# Side-chain recognition between a minibinder and a HIT domain

The target was a HIT domain-containing protein, a member of the family named for its histidine triad motif. The chain used here may represent a single domain of it.

Target sequence: MATLFSKIIDGEIPGHFVWKDDVCVAFLVIDPFTDGHTIVVPRAEVDQWTDAEDDVLAHLTRVAKQIGLAQKSAFSAERAGLMVMGYEVPHLHVHVWPTTSIADFDLFKIVTHGEDQQVLAANADRLRTALRDLGHDDVVAG

The site lay mostly in loops, with Leu4 and Lys7 contributed by a helix. It mixed hydrophobic residues, including Ile30, Val89, Leu107, Phe108 and Ile110, with acidic ones, including Asp31, Glu88, Asp106 and Glu115. The binder was an 81-residue minibinder.

Starting design: SSEEEAKAKLKRAMKLYAEAMKLLYKLRKKLGEEAGEDPEKEAEARAIIFKLSRAMNQAITDADEEALRELIEIIEYLLSQ

Backbone model:
Amino acid sequence: MATLFSKIIDGEIPGHFVWKDDVCVAFLVIDPFTDGHTIVVPRAEVDQWTDAEDDVLAHLTRVAKQIGLAQKSAFSAERAGLMVMGYEVPHLHVHVWPTTSIADFDLFKIVTHGEDQQVLAANADRLRTALRDLGHDDVVAG
Amino acid sequence: SSEEEAKAKLKRAMKLYAEAMKLLYKLRKKLGEEAGEDPEKEAEARAIIFKLSRAMNQAITDADEEALRELIEIIEYLLSQ
């Protein structure tokens, strides 16, 4: 059975994509830690990051770096956070989100405001612009 | 047609999922405030939120409207406590 993320990749369930290439996609999280919170997701249905092929892991990490650079620019973030958890959806996804303090790593108590579709669309547009400015026109989606 | 029925079912499920997400967000805030700095209450709150989130993600994956309605009722009950 296809995972939730495979259904988003296939277009059955909508998503606010910012990146699509042959190996992975990236789209905004609908319940973000901070504005611009994005996940990088391999097209292959790999569950745990420790099960992924080395080349896939390296690629996901390179894409996550580019998303983080875009986030720092677009949202004036001091740092970009990086995390793999995997307990909620059994499909590998790398979290990348703008951060300005250690409080942005208190995932339980974070107050978010990105679930509005208009806000998500606007934040996706900001990321797409920043990714194009970084020279990624050919893989920017949306 | 069965294709139109499947689309309608998915649309209804997505609406329920969005409602459940808003409620889960409120529950997370409530439980976090109630836990304060008590590690045991914080861990209990985290476990509750993770279980609900996982169930919601499975339900939308299956377009399971009944499961989503039940989860909404559970979250509303927890919010009322």
């Amino acid at each position: 059975m296809a995972t939730l993320f495979s259904k988003i990749i296939d277009g059955e369930i909508p998503g606010h994509f910012v990146w699509k290439d042959d190996v992975c996609v990236a789209f905004l999280v609908i319940d973000p830690f901070t504005d611009g919170h994005t996940i990088v997701v391999p097209r292959a249905e790999v569950d745990q990051w420790t099960d992924a092929e080395d080349d896939v892991l390296a690629h996901l990490t390179r894409v996550a770096k580019q998303i983080g650079l875009a986030q720092k620019s677009a949202f004036s973030a001091e740092r970009a956070g990086l995390m793999v958890m995997g307990y909620e959806v059994p499909h590998l996804h790398v979290h990348v989100w703008p951060t300005t303090s250690i409080a942005d790593f208190d995932l339980f108590k974070i107050v978010t405001h990105g679930e509005d579709q208009q806000v998500l669309a606007a934040n996706a547009d900001r990321l797409r612009t920043a990714l194009r400015d970084l020279g990624h026109d050919d893989v920017v989606a949306g | 047609s069965s294709e139109e029925e499947a689309k309608a079912k998915l649309k209804r499920a997505m609406k329920l999922y969005a409602e459940a997400m808003k409620l889960l967000y409120k529950l997370r805030k409530k439980l976090g405030e109630e836990a304060g700095e008590d590690p045991e209450k914080e861990a209990e709150a985290r476990a509750i939120i993770f279980k609900l989130s996982r169930a919601m993600n499975q339900a939308i994956t299956d377009a399971d409207e009944e499961a989503l309605r039940e989860l909404i009722e559970i979250i509303e009950y927890l919010l009322s406590q």

All structures were computed, and every gain or loss in binding was a prediction, not a measurement. Each variant carried one or two substitutions in the template, meaning the best binder design up to that point.

## The binder's first and second helices

Leu31→Phe, in helix 1, came out level with the starting design in the prediction. Neither design could be placed on the target reliably, so there were no trustworthy contacts by which to compare the aliphatic and aromatic side chains.

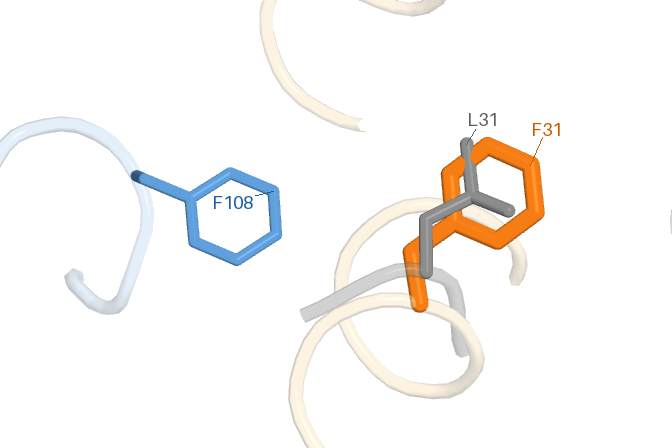
Leu31→Phe is shown near target Phe108, with the old side chain gray, the new one orange and the target blue. Throughout, dashed lines are the polar contacts of just the one model drawn; the text follows the consensus of the predictions, so the two can differ.

Tyr25→Phe and Arg28→Ile, made together, also left the prediction about where it was. The pair removed a hydroxyl group and a positive charge from helix 1, and the binding geometry remained uncertain.

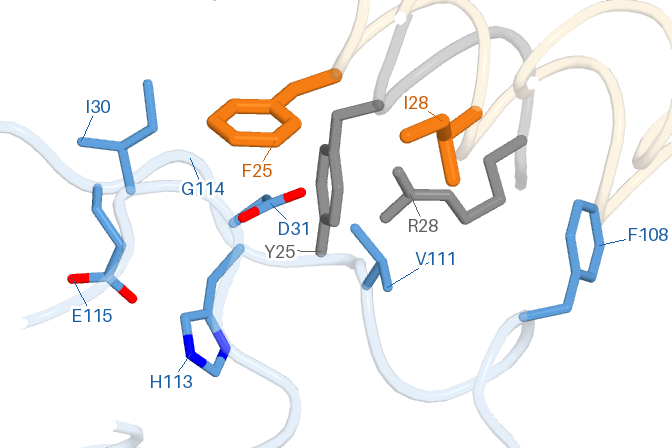
Tyr25→Phe and Arg28→Ile are shown with target residues including Ile30, Asp31, Phe108 and Glu115.

Asp62→Lys came out behind in the prediction. It reversed a charge in helix 2, but without a dependable model of the complex the loss could not be traced to a contact.

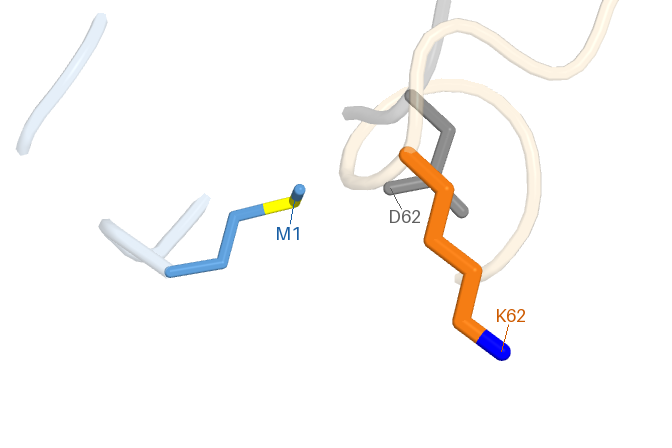
Asp62→Lys appears beside target Met1.

With Met21→Phe, the prediction was essentially a tie. Exchanging a flexible thioether for a rigid ring in helix 1 did not settle how the binder sat.

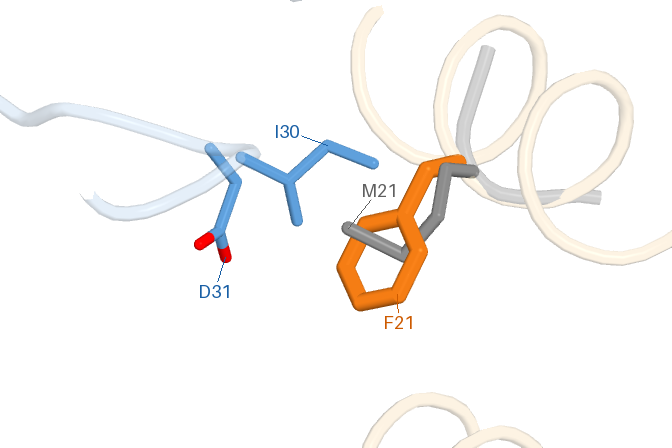
Met21→Phe is drawn with target Ile30 and Asp31.

Asn57→Tyr likewise finished even with the template. A large phenol replaced a small amide in helix 2, and the placement was still unresolved.

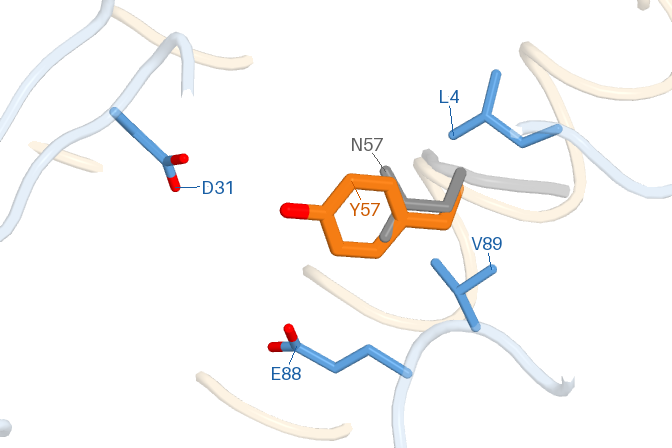
Asn57→Tyr is shown among target Leu4, Asp31, Glu88 and Val89.

Ile60→Ala fell behind in the prediction. Stripping hydrophobic surface from helix 2 was a plausible cause, although neither model was reliable enough to show it. The starting design remained the template.

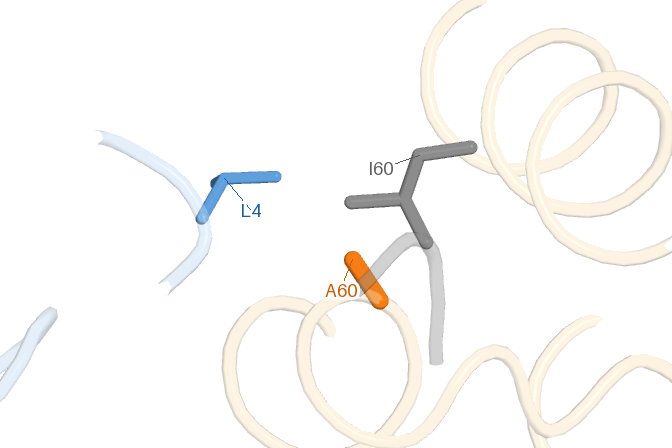
Ile60→Ala appears next to target Leu4.

## The target loop from Asp106 to Ile110

Glu42→Arg came out far ahead in the prediction, and the variant became the template. The binder now had a well-defined position, in which Arg42, on helix 2, formed a salt bridge with target Asp106 and lay against target Phe108. Arginine suits such neighbours because its guanidinium group can pair with a carboxylate while the side chain rests along an aromatic ring. Glutamate may have been repelled by Asp106, though its own contacts were never established.

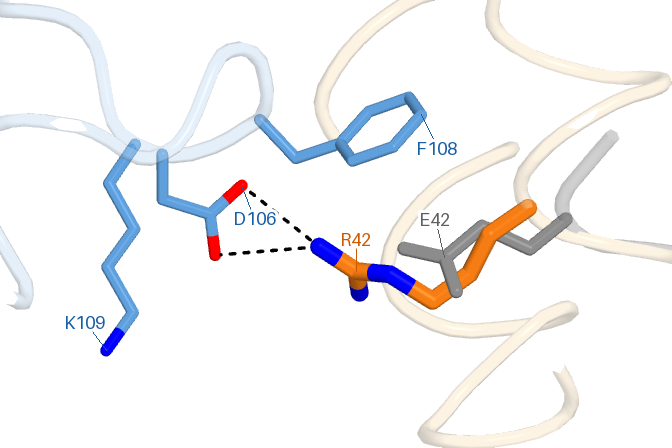
Glu42→Arg is shown with target Asp106, Phe108 and Lys109.

Arg46→Leu, one turn along helix 2, moved ahead of this new template and was also kept. Arginine had touched target Leu107, whereas leucine met both Leu107 and Phe108. A compact nonpolar side chain probably matched this hydrophobic pair better than a long charged one. Arginine was thus favored at one position and displaced a turn away, apparently according to what each faced.

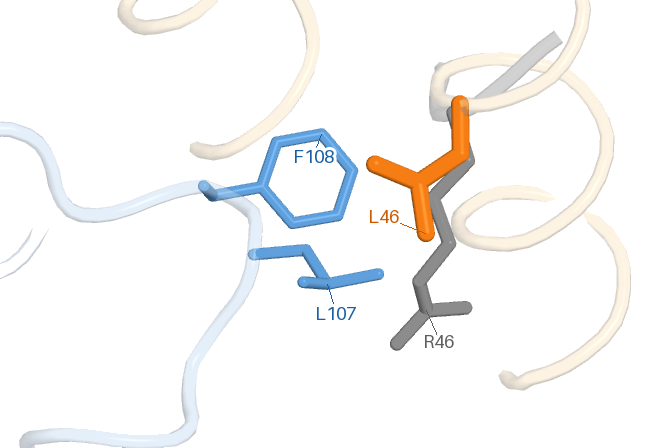
Arg46→Leu is drawn beside target Leu107 and Phe108.

The variant combining Arg28→Tyr and Arg42→Tyr came out far behind in the prediction. From helix 1, Arg28 had formed a salt bridge with target Glu88, hydrogen-bonded to the backbone of Leu107 and rested against Phe108 and Ile110. Tyr28 instead touched target Leu107 and Phe108 and bonded to the Phe108 backbone. Tyr42 stayed against target Phe108 but could not retain the bridge to Asp106.

Elsewhere, binder Met21 parted from target Ile30, and binder Leu46 from target Leu107. The lost charge pairs were a likely cause of the decline, but this variant could not apportion it between the substitutions.

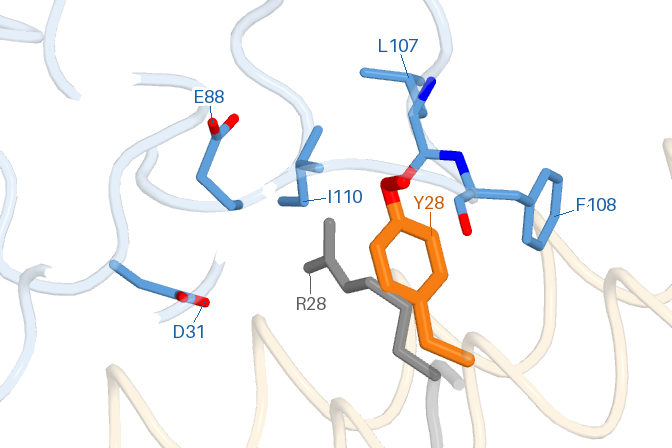
Arg28→Tyr is shown with target Asp31, Glu88, Leu107, Phe108 and Ile110.

Leu31→Lys made no appreciable difference to the prediction, and leucine stayed. Both side chains only grazed target Phe108, which suggested that this position was too peripheral for the added charge to matter.

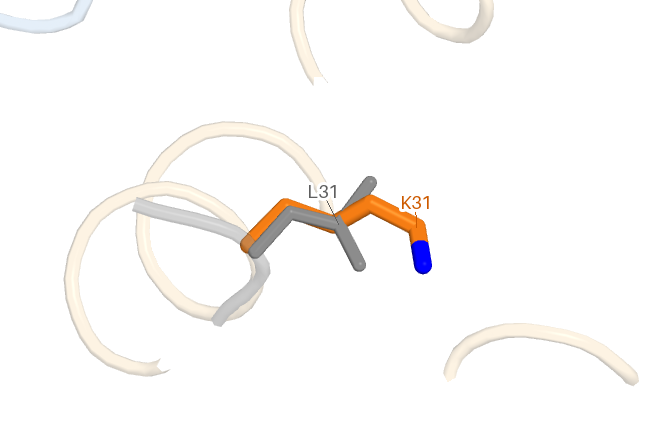
Leu31→Lys is shown alone, with no target residue near enough to draw.

## Around target Glu88 and the amino-terminal segment

Asn57→Gln came out behind the template in the prediction. Both amides lay against target Leu4 and Val89, but only asparagine hydrogen-bonded to the backbone of target Glu88. Binder Arg54 also lost its contact with target Pro90. A backbone partner has little freedom to move, so the extra methylene of glutamine may have carried the amide out of bonding position.

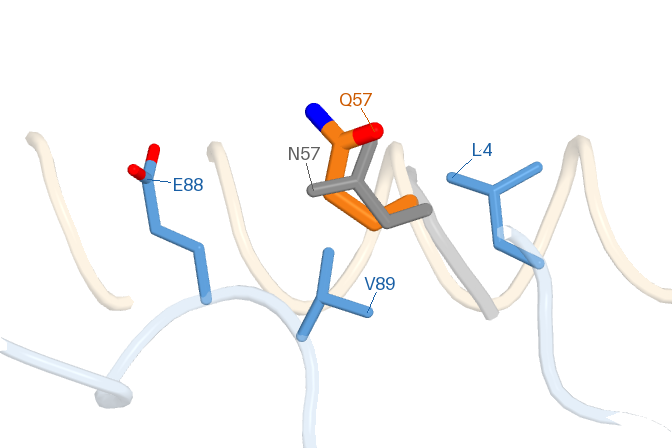
Asn57→Gln appears with target Leu4, Glu88 and Val89.

Arg28→Trp also finished behind. Tryptophan preserved the hydrogen bond to the target's Leu107 backbone and the contacts with Phe108 and Ile110, but gave up the salt bridge to Glu88. Binder Tyr17, Lys22 and Ser53 lost touch with target Ile30, Glu115 and Glu88, respectively. With so much local contact retained, the result pointed to a role for the positive charge, although the bulky indole may also have disturbed the wider fit.

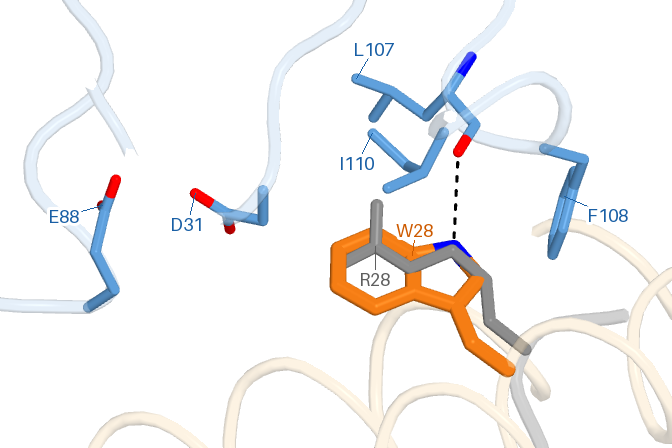
Arg28→Trp is drawn among target Asp31, Glu88, Leu107, Phe108 and Ile110.

For Met14→Leu, in helix 1, the prediction was level and the template was unchanged. Either residue rested against target Pro14, a nonpolar contact that seemed to have no particular need for sulfur.

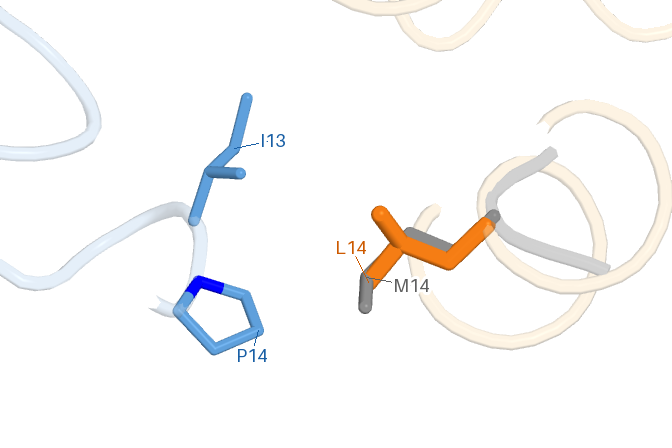
Met14→Leu is shown beside target Ile13 and Pro14.

Ser53→Glu, in helix 2, came out on a par with the template and was not adopted. Glutamate kept serine's contact with target Glu88 but brought a negative charge close to target Asp31, while binder Met14 gained a contact with target Ile13. The repulsion and the new contact may have offset each other, or both may have been minor.

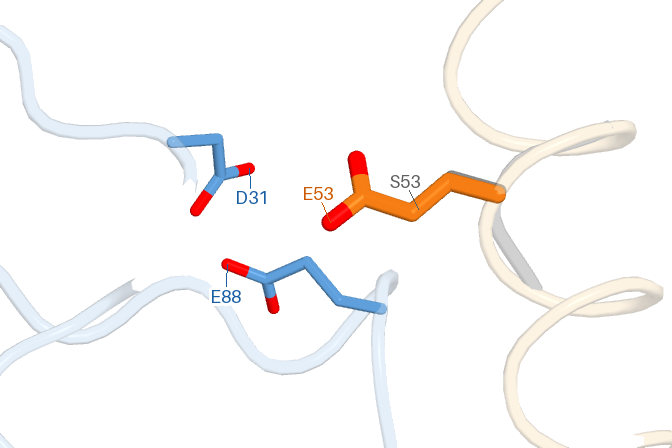
Ser53→Glu appears with target Asp31 and Glu88.

## Around target Ile30, Asp31 and Glu115

Tyr25→Arg together with Ala45→Gly came out ahead in the prediction, and both passed into the template. In helix 1, Tyr25 had lain against target Ile110 and His113. Arg25 kept the Ile110 contact, hydrogen-bonded to the backbone of target Ile30, and lay along target Glu115 in a salt bridge. In helix 2, Ala45 had contacted target Phe108, which glycine scarcely reached.

Binder Tyr17 also lost its contact with target Ile30, and binder Arg54 its hydrogen bond to the backbone of target Tyr87. The new polar interactions of Arg25 offered a plausible explanation for the net gain, but neither substitution was tested alone, so the credit belonged to the pair.

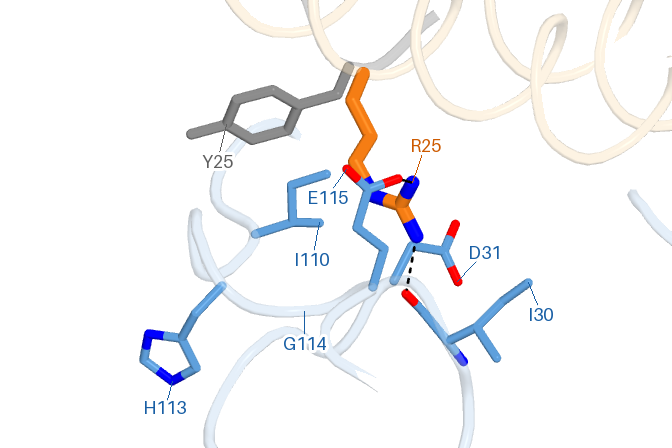
Tyr25→Arg is shown with target residues including Ile30, Ile110, His113 and Glu115.

Arg28→Tyr, this time by itself, fell far behind in the prediction. In the current template, the salt bridge from Arg28 went to target Asp31 instead of Glu88. Tyrosine bonded to the target's Leu107 backbone and touched Leu107 and Phe108, but lost the bridge and the Ile110 contact. Binder Met21 also separated from target Ile30, and binder Arg25 lost its hold on the target's Ile30 backbone and on Ile110.

As with tryptophan, a hydrogen-bonding aromatic residue did not replace arginine, whose charge and flexible reach probably supported neighbouring contacts as well. The earlier variant containing Arg28→Ile had shown no penalty, but its template had no defined interface to lose.

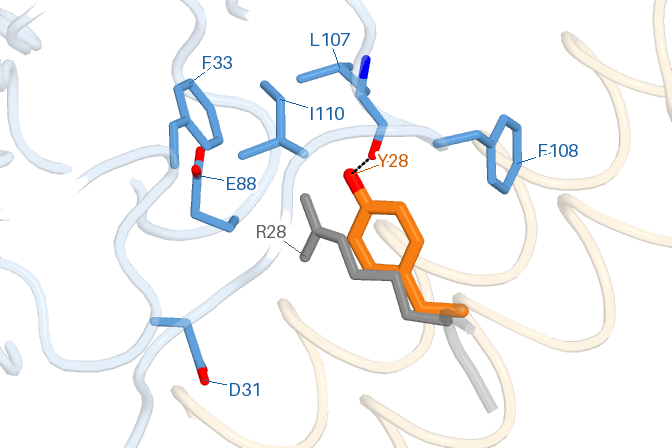
Arg28→Tyr is drawn with target residues including Asp31, Leu107, Phe108 and Ile110.

## Nonpolar contacts across the site

Met14→Leu combined with Phe50→Met drew level in the prediction, and neither was retained. Leu14 only brushed target Ile13 and Pro14, where methionine had rested against Pro14. In helix 2, Met50 kept phenylalanine's contacts with target Met85 and Glu88 and added Tyr87, while binder Arg54 regained its bond to the Tyr87 backbone. Both positions seemed tolerant of another hydrophobic residue, although opposing effects could have cancelled.

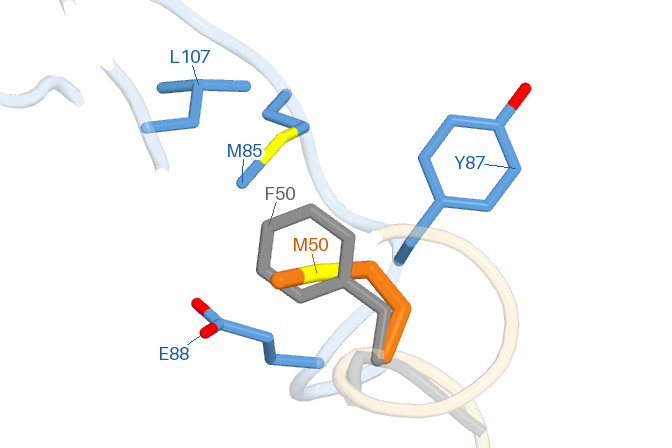
Phe50→Met is shown among target Met85, Tyr87, Glu88 and Leu107.

Leu46→Phe came out behind in the prediction. The ring met target Leu107 and Phe108 just as leucine had, and binder Arg54 recovered its hydrogen bond to the backbone of target Tyr87, so the contacts did not explain the loss. Since leucine outranked both arginine and phenylalanine here, its smaller, branched shape may simply have fitted better.

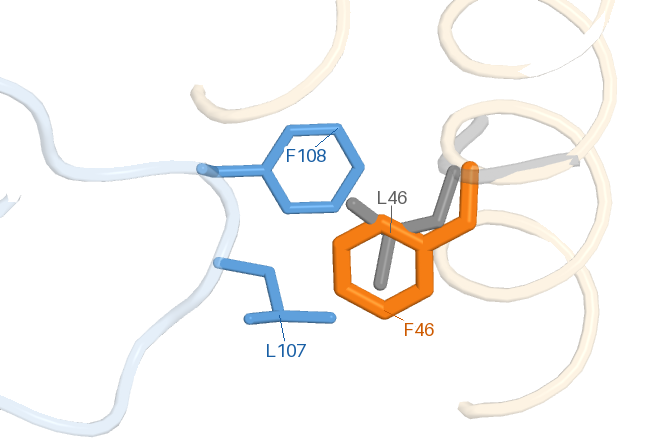
Leu46→Phe appears beside target Leu107 and Phe108.

Asp62→Val ended about even with the template and was not carried forward. Valine settled against target Met1, which aspartate had hardly reached, yet predicted binding did not improve. A contact with the end of a chain, often a mobile region, may be worth little.

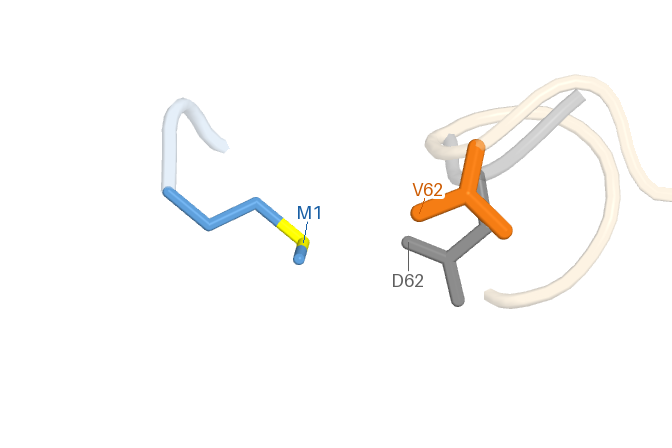
Asp62→Val is drawn next to target Met1.

## The interface as a whole

The best design overall carried Glu42→Arg, Arg46→Leu, Tyr25→Arg and Ala45→Gly. It came out far ahead of the starting design in the prediction, and its interface was modelled with confidence.

Final design: SSEEEAKAKLKRAMKLYAEAMKLLRKLRKKLGEEAGEDPEKRAEGLAIIFKLSRAMNQAITDADEEALRELIEIIEYLLSQ

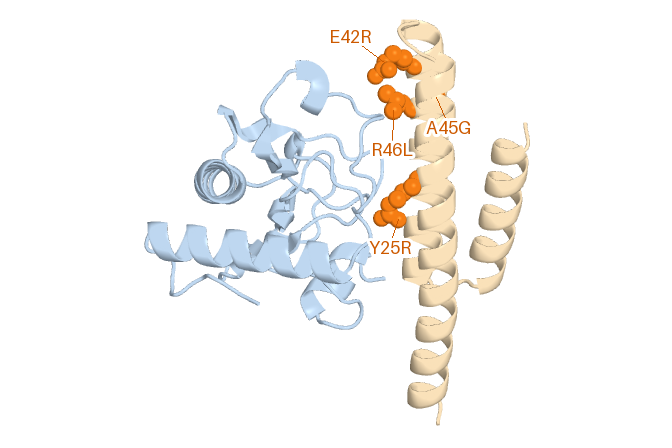
The final complex is shown with the target pale blue, the binder pale orange and the side chains that differ from the start as orange spheres.

The predictions favored a binder that placed arginine where the target's acidic and hydrophobic residues lay side by side. Binder Arg42 joined target Asp106 and Phe108, and its introduction gave the one large gain. Binder Arg28 linked target Asp31 to the loop bearing Leu107, Phe108 and Ile110. Binder Arg25, favored in company with Gly45, connected the target's Ile30 backbone to Glu115.

Elsewhere the preference was for side chains of a particular size: leucine at binder position 46, against target Leu107 and Phe108, and asparagine at 57, bonded to the target's Glu88 backbone. Isoleucine was favored over alanine at binder position 60, which lay against target Leu4 in the final model. Binder Met14, Met21 and Phe50 supplied further nonpolar contact, with some latitude at 14 and 50. Binder Lys22, Arg54 and Thr61 also met the target but were never varied.

The choices to avoid in the binder, as far as the predictions went, were glutamate at 42, tyrosine or tryptophan at 28, arginine or phenylalanine at 46, glutamine at 57, alanine at 60 and lysine at 62. The substitutions tried at 31 and 53 brought no predicted advantage.